# Antibody Fv design against Pseudomonas copper resistance protein C

Target sequence: MLLKKALTTAALLGSLLAASSVFAHAHLKSQVPAADSTVSAPTELRLVFSEGVEATFTKVTINGVPAKKLATEGSDKKTLIVTPDAPLTAGEYKVEWHAVSVDTHKSEGAYSFKVGQ

Starting heavy (HC) and light (LC) chains, each numbered sequentially: VH: EVQLQESGPSLVKPSQTLSLTCSVTGDSVTSRSWSWIRKFPGNKLEYMGYIKSDGSTYYHPSLKSRISITRDTSKNQYYLQLNSVTTEDTATYYCASHSGLVWGAGTTVTVSS VL: DIVLTQSPATLSVTPGDSVSLSCRASQSIDFFLHWYQQKSHESPRLLIKYTAALISGIPSRFSGSGSGTDFTLSINSVETEDFGMYFCQQVDEDPYTFGGGTKLEIK

In silico complex, binder last:
């Protein structure tokens, strides 16, 4: 992960792997619903990070709307449970996250999924 | 319970290398980021740098040419090396978790001929 | 580097007084500010993380507030064990930096 200031100097595009040069910070390992999937309307999102995160100081938006609730699951705090502000209807959703790890490092990312009819 | 303990010399001559050890108990040296912080006479604190869980490091720009932070996972220790010290490096040196939750007791190092 | 300016440099108070310590940042650091206490011959102790989150085991007479560039540590009804140095630290960007400290001393 690049530090916030380093992002202004690194426009690294090629593969997604080439854009991610540091793994010492919390990075998103998996999501439910999965990135680029089409699913029936979920009541919550599950974001699994490489290290524990602080729900209180982490931010998640869904199509720019802040989540209603964030909470960690498990003693390792690696799973962030995200409650949308309102029930999700059919459409495409962009999830943007800004995590603060239990180790005080900042990281961020985004992904998308779709809700079908 | 996580505990940190600094060890090393209390007196170092100018131009030599200052080497300190932080012994970590109650946690793994690879479980989080670990820092070196120093307090100068006059109560000024400086965050010198840290080593992350993956072994990569960050160093304060003013120290980057002379500082090295490393670790030994088999001994559960991490280390500070500061090259080419001057009297201006006289300080109390602390090891600490990067979050600031856990600190060692500190070790005072005087740089003098 | 982000400069943190603490004021006043020294506060002389009687036990039972309530006090506020100021920390001002040279640029916005959002809420990324920690407060530490350091008593004579001890290492720093984290009191408050991220502006206002009280660390487990720290007495509730300590509280923090502020945002952006202006931050305050408040101690309601100072106790004798509270005398010592207080430092703010920004954790918004590397290198993390500390304020110059406020000494809380008995009047």
């Amino acid at each position: 992960m690049l530090l916030k200031k380093a992002l202004t100097t690194a426009a690294l595009l090629g593969s997604l792997l080439a854009a991610s040069s540091v793994f010492a910070h919390a990075h998103l390992k998996s999501q439910v619903p999965a990135a680029d999937s089409t699913v029936s309307a979920p009541t919550e999102l599950r974001l699994v990070f490489s290290e524990g995160v602080e729900a209180t100081f982490t931010k998640v938006t869904i199509n720019g709307v802040p989540a209603k609730k964030l909470a960690t699951e498990g003693s390792d705090k690696k799973t962030l449970i995200v409650t949308p502000d309102a029930p999700l209807t059919a459409g495409e959703y962009k999830v943007e996250w800004h995590a603060v790890s239990v180790d005080t490092h900042k990281s961020e990312g985004a992904y998308s999924f779709k809700v079908g009819q | 319970e996580v505990q940190l303990q600094e060890s090393g010399p209390s007196l170092v001559k100018p131009s030599q290398t200052l080497s300190l050890t932080c012994s970590v108990t109650g946690d793994s040296v690879t479980s989080r980021s670990w820092s070196w912080i120093r307090k100068f006479p006059g109560n000024k604190l400086e965050y010198m740098g840290y080593i992350k869980s993956d072994g990569s490091t960050y160093y304060h720009p003013s120290l980057k040419s002379r500082i090295s932070i490393t670790r030994d996972t088999s001994k559960n220790q991490y280390y500070l090396q500061l090259n080419s010290v001057t009297t201006e490096d006289t300080a109390t040196y602390y090891c600490a978790s990067h979050s600031g939750l856990v600190w060692g007791a500190g070790t005072t190092v005087t740089v003098s001929s | 580097d982000i400069v943190l300016t603490q004021s006043p440099a020294t506060l002389s108070v009687t036990p039972g007084d309530s006090v506020s310590l100021s920390c001002r940042a040279s640029q916005s650091i959002d809420f990324f500010l920690h407060w530490y206490q350091q008593k004579s011959h001890e290492s720093p102790r984290l009191l408050i993380k991220y502006t206002a989150a009280l660390i487990s085991g720290i007495p509730s007479r300590f509280s923090g507030s502020g945002s952006g560039t202006d931050f305050t540590l408040s101690i309601n009804s100072v106790e004798t064990e509270d005398f010592g140095m207080y430092f703010c630290q920004q954790v918004d960007e590397d290198p993390y930096t500390f304020g110059g400290g406020t000494k809380l001393e008995i009047k």

All structures and outcomes here were computational predictions, and none was measured in a laboratory.

## HC S56D/LC Y50V

HC S56 in CDR-H2 grazed target A24, while LC Y50 in CDR-L2 lay against target F57 and V100. Predicted binding after HC S56D/LC Y50V was far worse than that of the starting design. No reliable complex emerged. Losing the aromatic ring was a plausible cause, but neither substitution was tested alone.

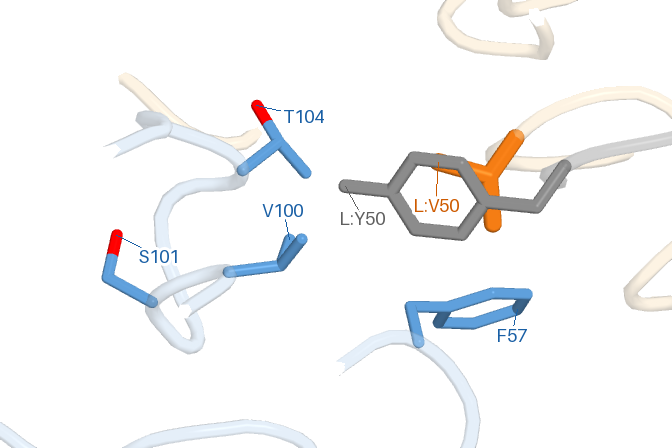
LC Y50V with target F57, V100, S101 and T104, showing the old side chain in gray, the new in orange and the target residues in blue. These views use one predicted model apiece and draw its polar contacts as dashes; only those that persist from model to model count as bonds in the text.

## HC K52R/LC K49M

HC K52 in CDR-H2 rested on target A24, and framework residue LC K49 formed a salt bridge with target E54. In the HC K52R/LC K49M variant, predicted recognition was poorer than in the starting design. Arginine kept the A24 contact, but methionine only brushed target T104, suggesting that the lost charge pair contributed.

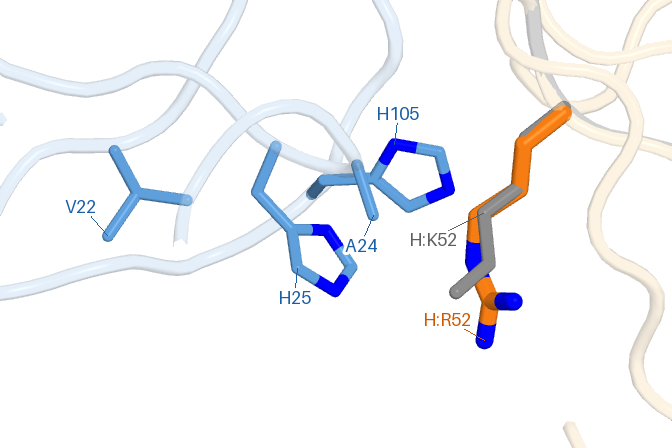
HC K52R with target V22, A24, H25 and H105.

## HC G100F

HC G100 in CDR-H3 had no consistent target contact. When HC G100F was made, predicted binding went up, and the variant became the best design so far. The ring settled against target T104, and HC H98 gained a backbone hydrogen bond to that residue. The added packing probably helped outweigh a lost hydrogen bond between HC S33 and target D103.

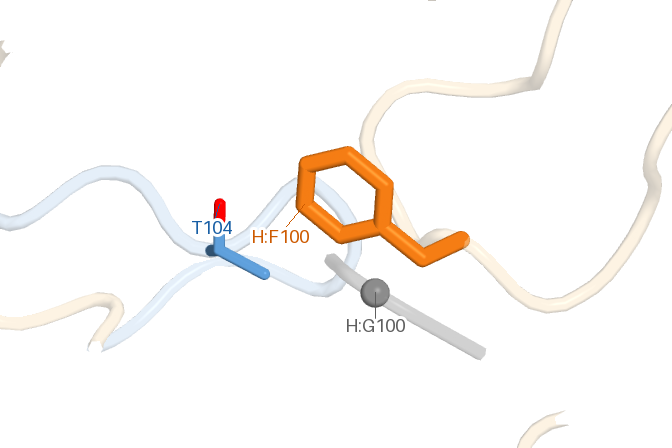
HC G100F with target T104.

## LC Y50I

Isoleucine replaced the LC tyrosine covering target F57 and V100. Relative to the best design so far, LC Y50I was predicted to strongly disfavor complex formation. The Fv could not be placed reliably, suggesting that a branched hydrophobic group could not stand in for the broad ring.

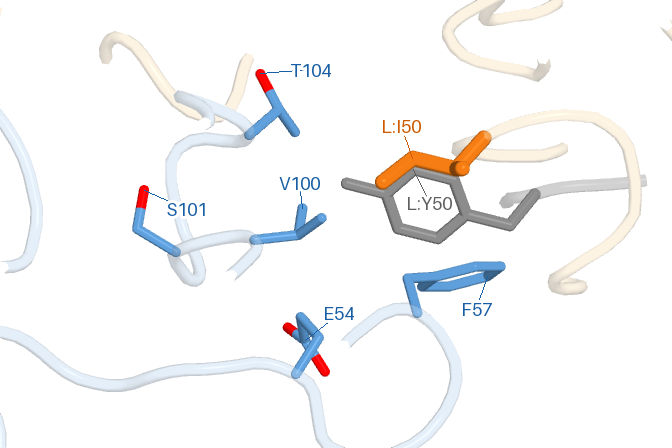
LC Y50I with target E54, F57, V100, S101 and T104.

## LC Y50R

LC Y50R put a long, positive side chain in place of the same ring on target F57 and V100. Modelled binding was far worse than that of the best design so far. The binding arrangement was uncertain. Although target E54 lay nearby, arginine presumably suited the nonpolar patch poorly.

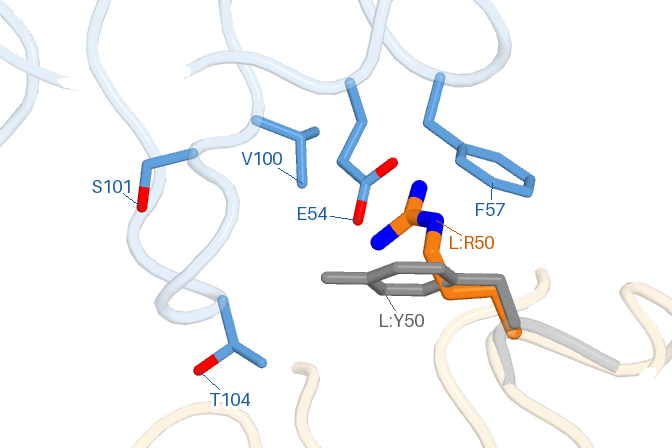
LC Y50R laid onto the earlier design's pose, with target E54, F57 and V100.

## LC D92V

LC D92 in CDR-L3 held target K106 through a salt bridge and a backbone hydrogen bond. In the LC D92V variant, predicted recognition was essentially intact, though the substitution was not adopted. Valine only skimmed K106, but new hydrogen bonds may have compensated: from the LC V91 backbone and LC Y96 to K106, and from HC K52 to target H25.

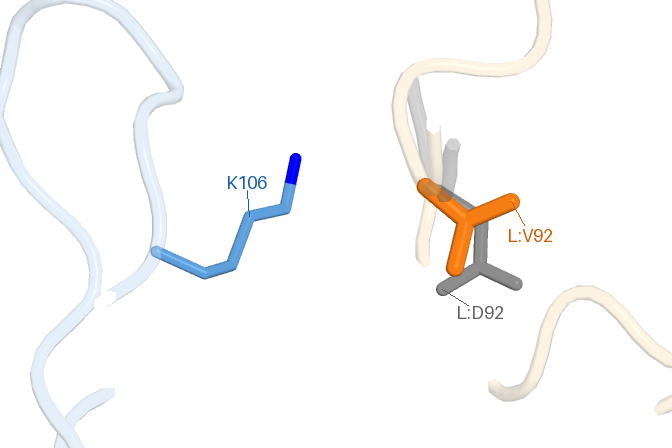
LC D92V with target K106.

## LC F31G

LC F31 in CDR-L1 leaned on target F57. When LC F31G removed its side chain, computed binding fell far below that of the best design so far. Glycine made no lasting contact, so the likely cost was lost aromatic packing, perhaps with added loop flexibility.

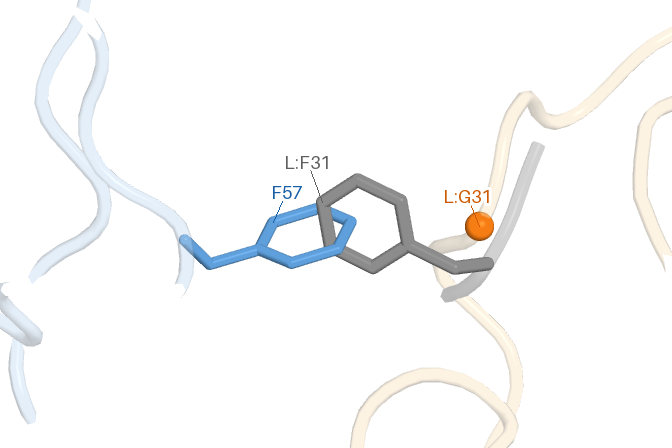
LC F31G with target F57.

## LC Y96T

LC Y96 in CDR-L3 lay against target T104 and hydrogen-bonded to its backbone and side chain. Relative to the best design so far, LC Y96T seemed to strongly disfavor the modelled complex. Threonine, probably too short to reach, made no stable contact. The Fv also shifted, and HC H98 lost a hydrogen bond to T104.

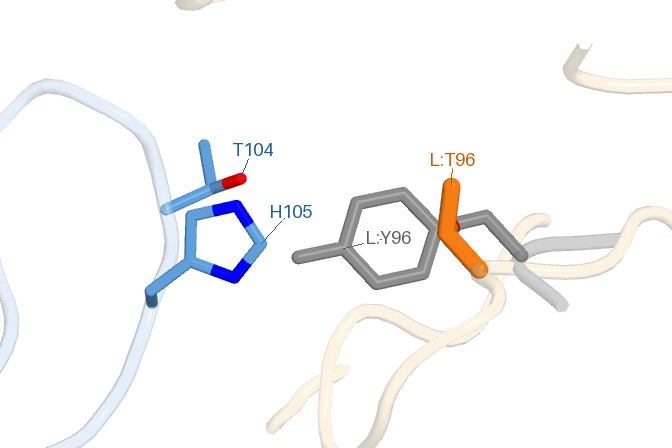
LC Y96T with target T104 and H105.

## LC Y50S

LC Y50S kept a hydroxyl but removed the ring that met target F57 and V100. Predicted binding was far worse than that of the best design so far. No well-defined complex formed, again pointing to the ring as the useful part of this tyrosine.

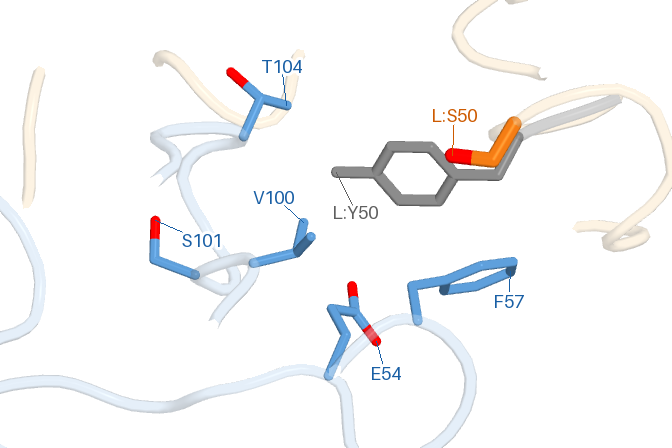
LC Y50S laid onto the earlier design's pose, with target E54, F57 and V100.

## LC F32L

LC F32 in CDR-L1 sat against target V100 and K106. In the LC F32L variant, predicted recognition was much poorer than in the best design so far. No dependable contacts could be read. Leucine kept the hydrophobicity but probably lacked the flat surface needed to span both residues.

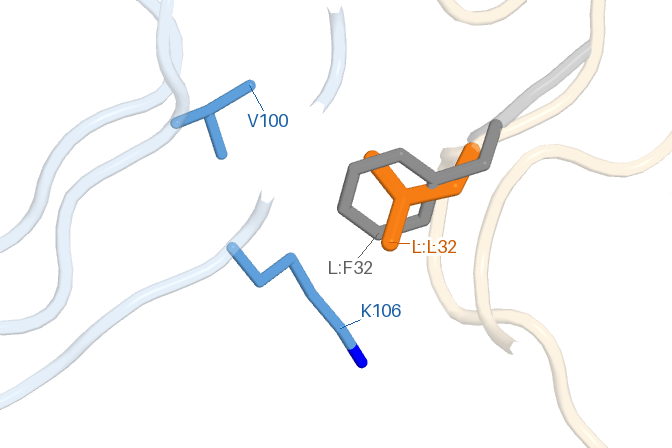
LC F32L with target V100 and K106.

## HC K52H

Histidine replaced the CDR-H2 lysine resting on target A24. With HC K52H, predicted binding went up, and the substitution joined HC G100F in the best design so far. Histidine hydrogen-bonded to target E51, while HC H98 gained packing against target D103. The compact ring may have presented a donor to E51 better than flexible lysine did.

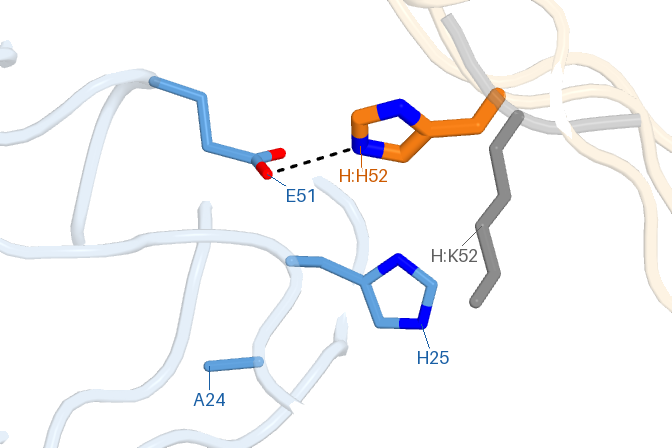
HC K52H with target A24, H25 and E51.

## LC T51A

LC T51 in CDR-L2 made no persistent target contact. Relative to the best design so far, LC T51A left predicted complex formation about the same and was not kept. Alanine did not engage the target either, consistent with a position that contributed little.

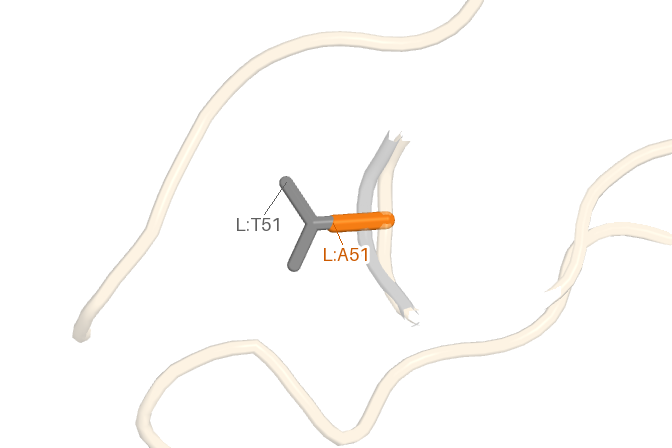
LC T51A, with no target residue close enough to draw.

## HC S99N/LC F32V

HC S99 in CDR-H3 lightly touched target V102, D103 and T104, while LC F32 covered target V100 and K106. Computed binding after HC S99N/LC F32V was far worse than that of the best design so far. The Fv found no convincing placement. The earlier leucine variant cast suspicion on the loss of LC F32, although asparagine could also have contributed.

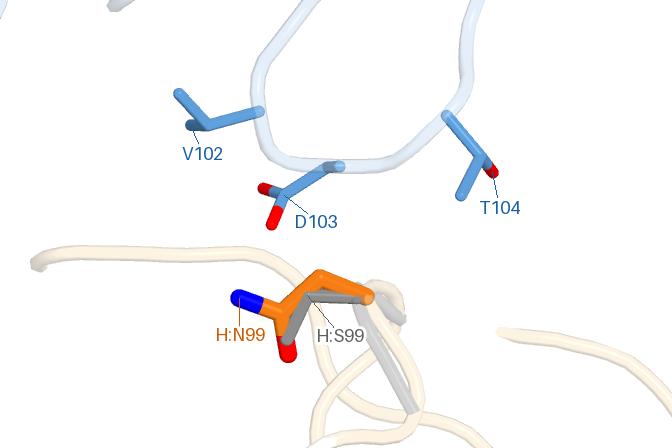
HC S99N laid onto the earlier design's pose, with target V102, D103 and T104.

## LC Y50R/D92E

These substitutions replaced the ring on target F57 and V100 and lengthened the acid paired with target K106. In this variant, modelled recognition was much poorer than in the best design so far. The geometry was unresolved. LC Y50R alone had behaved similarly, so little could be inferred about glutamate.

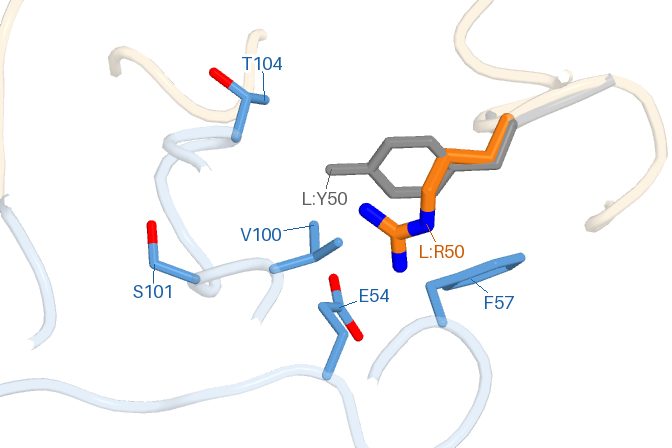
LC Y50R from the paired variant, laid onto the earlier design's pose, with target E54, F57 and V100.

## HC H98E/LC K49R

HC H98 in CDR-H3 packed against target D103 and H105 and hydrogen-bonded to D103 and T104, while LC K49 paired with target E54. When HC H98E/LC K49R was made, predicted binding rose, and both substitutions entered the best design so far.

Glutamate kept the packing and the backbone hydrogen bond to T104, exchanging the other bonds for one to H105. Arginine preserved the E54 salt bridge despite approaching the positive target K77. HC S33 regained its bond to D103, and LC Y96 gained packing and a hydrogen bond with H105. Fuller engagement of this histidine may have explained the gain, but neither substitution was isolated.

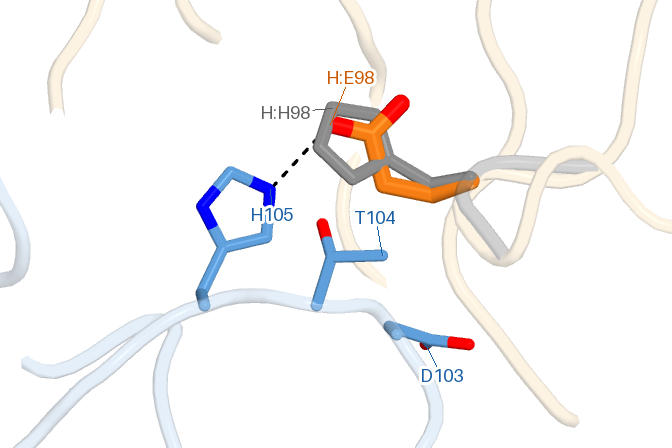
HC H98E with target D103, T104 and H105, the old binder laid onto the new pose.

## HC Y50K/D54I

In CDR-H2, HC Y50 lay against target H105, and HC D54 grazed target F23 and A24. Relative to the best design so far, HC Y50K/D54I was predicted to strongly disfavor complex formation. Lysine contacted and hydrogen-bonded to H105, and isoleucine met F23, but HC E98 lost its packing and hydrogen bond with H105. Lysine may have displaced a better partner, though isoleucine's share was unknown.

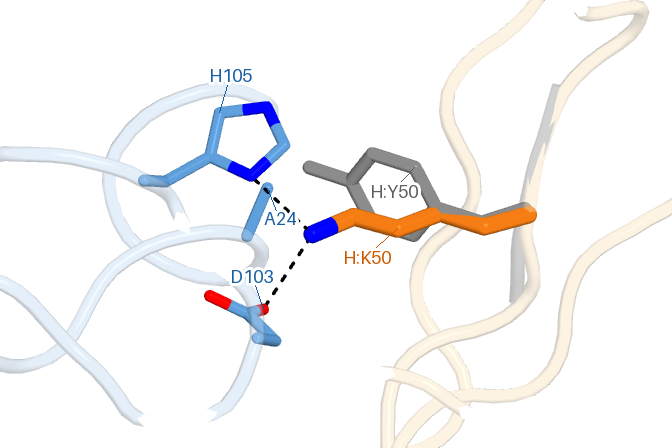
HC Y50K with target A24, D103 and H105, the old binder laid onto the new pose.

## HC S53T

HC S53 in CDR-H2 had no regular target contact. Predicted binding after HC S53T was better than that of the best design so far, and the substitution was kept. Threonine made no regular contact either, so the contacts did not explain the gain.

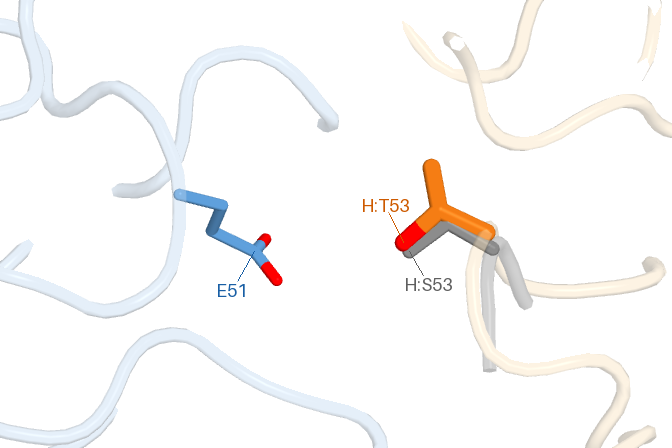
HC S53T with target E51.

## HC K52H/S53T/H98E/G100F with LC K49R

The best design overall carried these substitutions. Its interface was modelled with confidence, and its predicted binding was far better than that of the starting design.

Final sequences: VH: EVQLQESGPSLVKPSQTLSLTCSVTGDSVTSRSWSWIRKFPGNKLEYMGYIHTDGSTYYHPSLKSRISITRDTSKNQYYLQLNSVTTEDTATYYCASESFLVWGAGTTVTVSS VL: DIVLTQSPATLSVTPGDSVSLSCRASQSIDFFLHWYQQKSHESPRLLIRYTAALISGIPSRFSGSGSGTDFTLSINSVETEDFGMYFCQQVDEDPYTFGGGTKLEIK

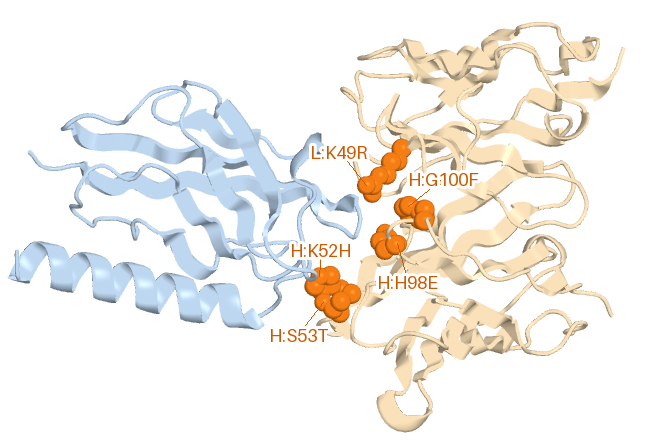
The final complex, with the target pale blue, the binder pale orange and side chains that differ from the start as orange spheres.

## What the predictions favored

The predictions favored aromatic side chains at LC 31, 32 and 50, covering target F57, V100 and K106, and tyrosine at LC 96 beside target T104 and H105. Every replacement tried at these positions came with a large loss, even the hydrophobic ones.

Target D103, T104 and H105 suited a mix of hydrogen-bonding partners and rings: HC S33, Y50, E98 and F100. Histidine at HC 52 served target E51, threonine was preferred to serine at HC 53 for unclear reasons, and a positive side chain at LC 49 appeared to suit target E54. The salt bridge from LC D92 to target K106 was dispensable in the valine variant.

The predictions argued against trading the LC interface rings for small, aliphatic or charged residues. Less firmly, because the evidence came from paired substitutions, they also argued against neutralizing LC 49 or placing lysine at HC 50.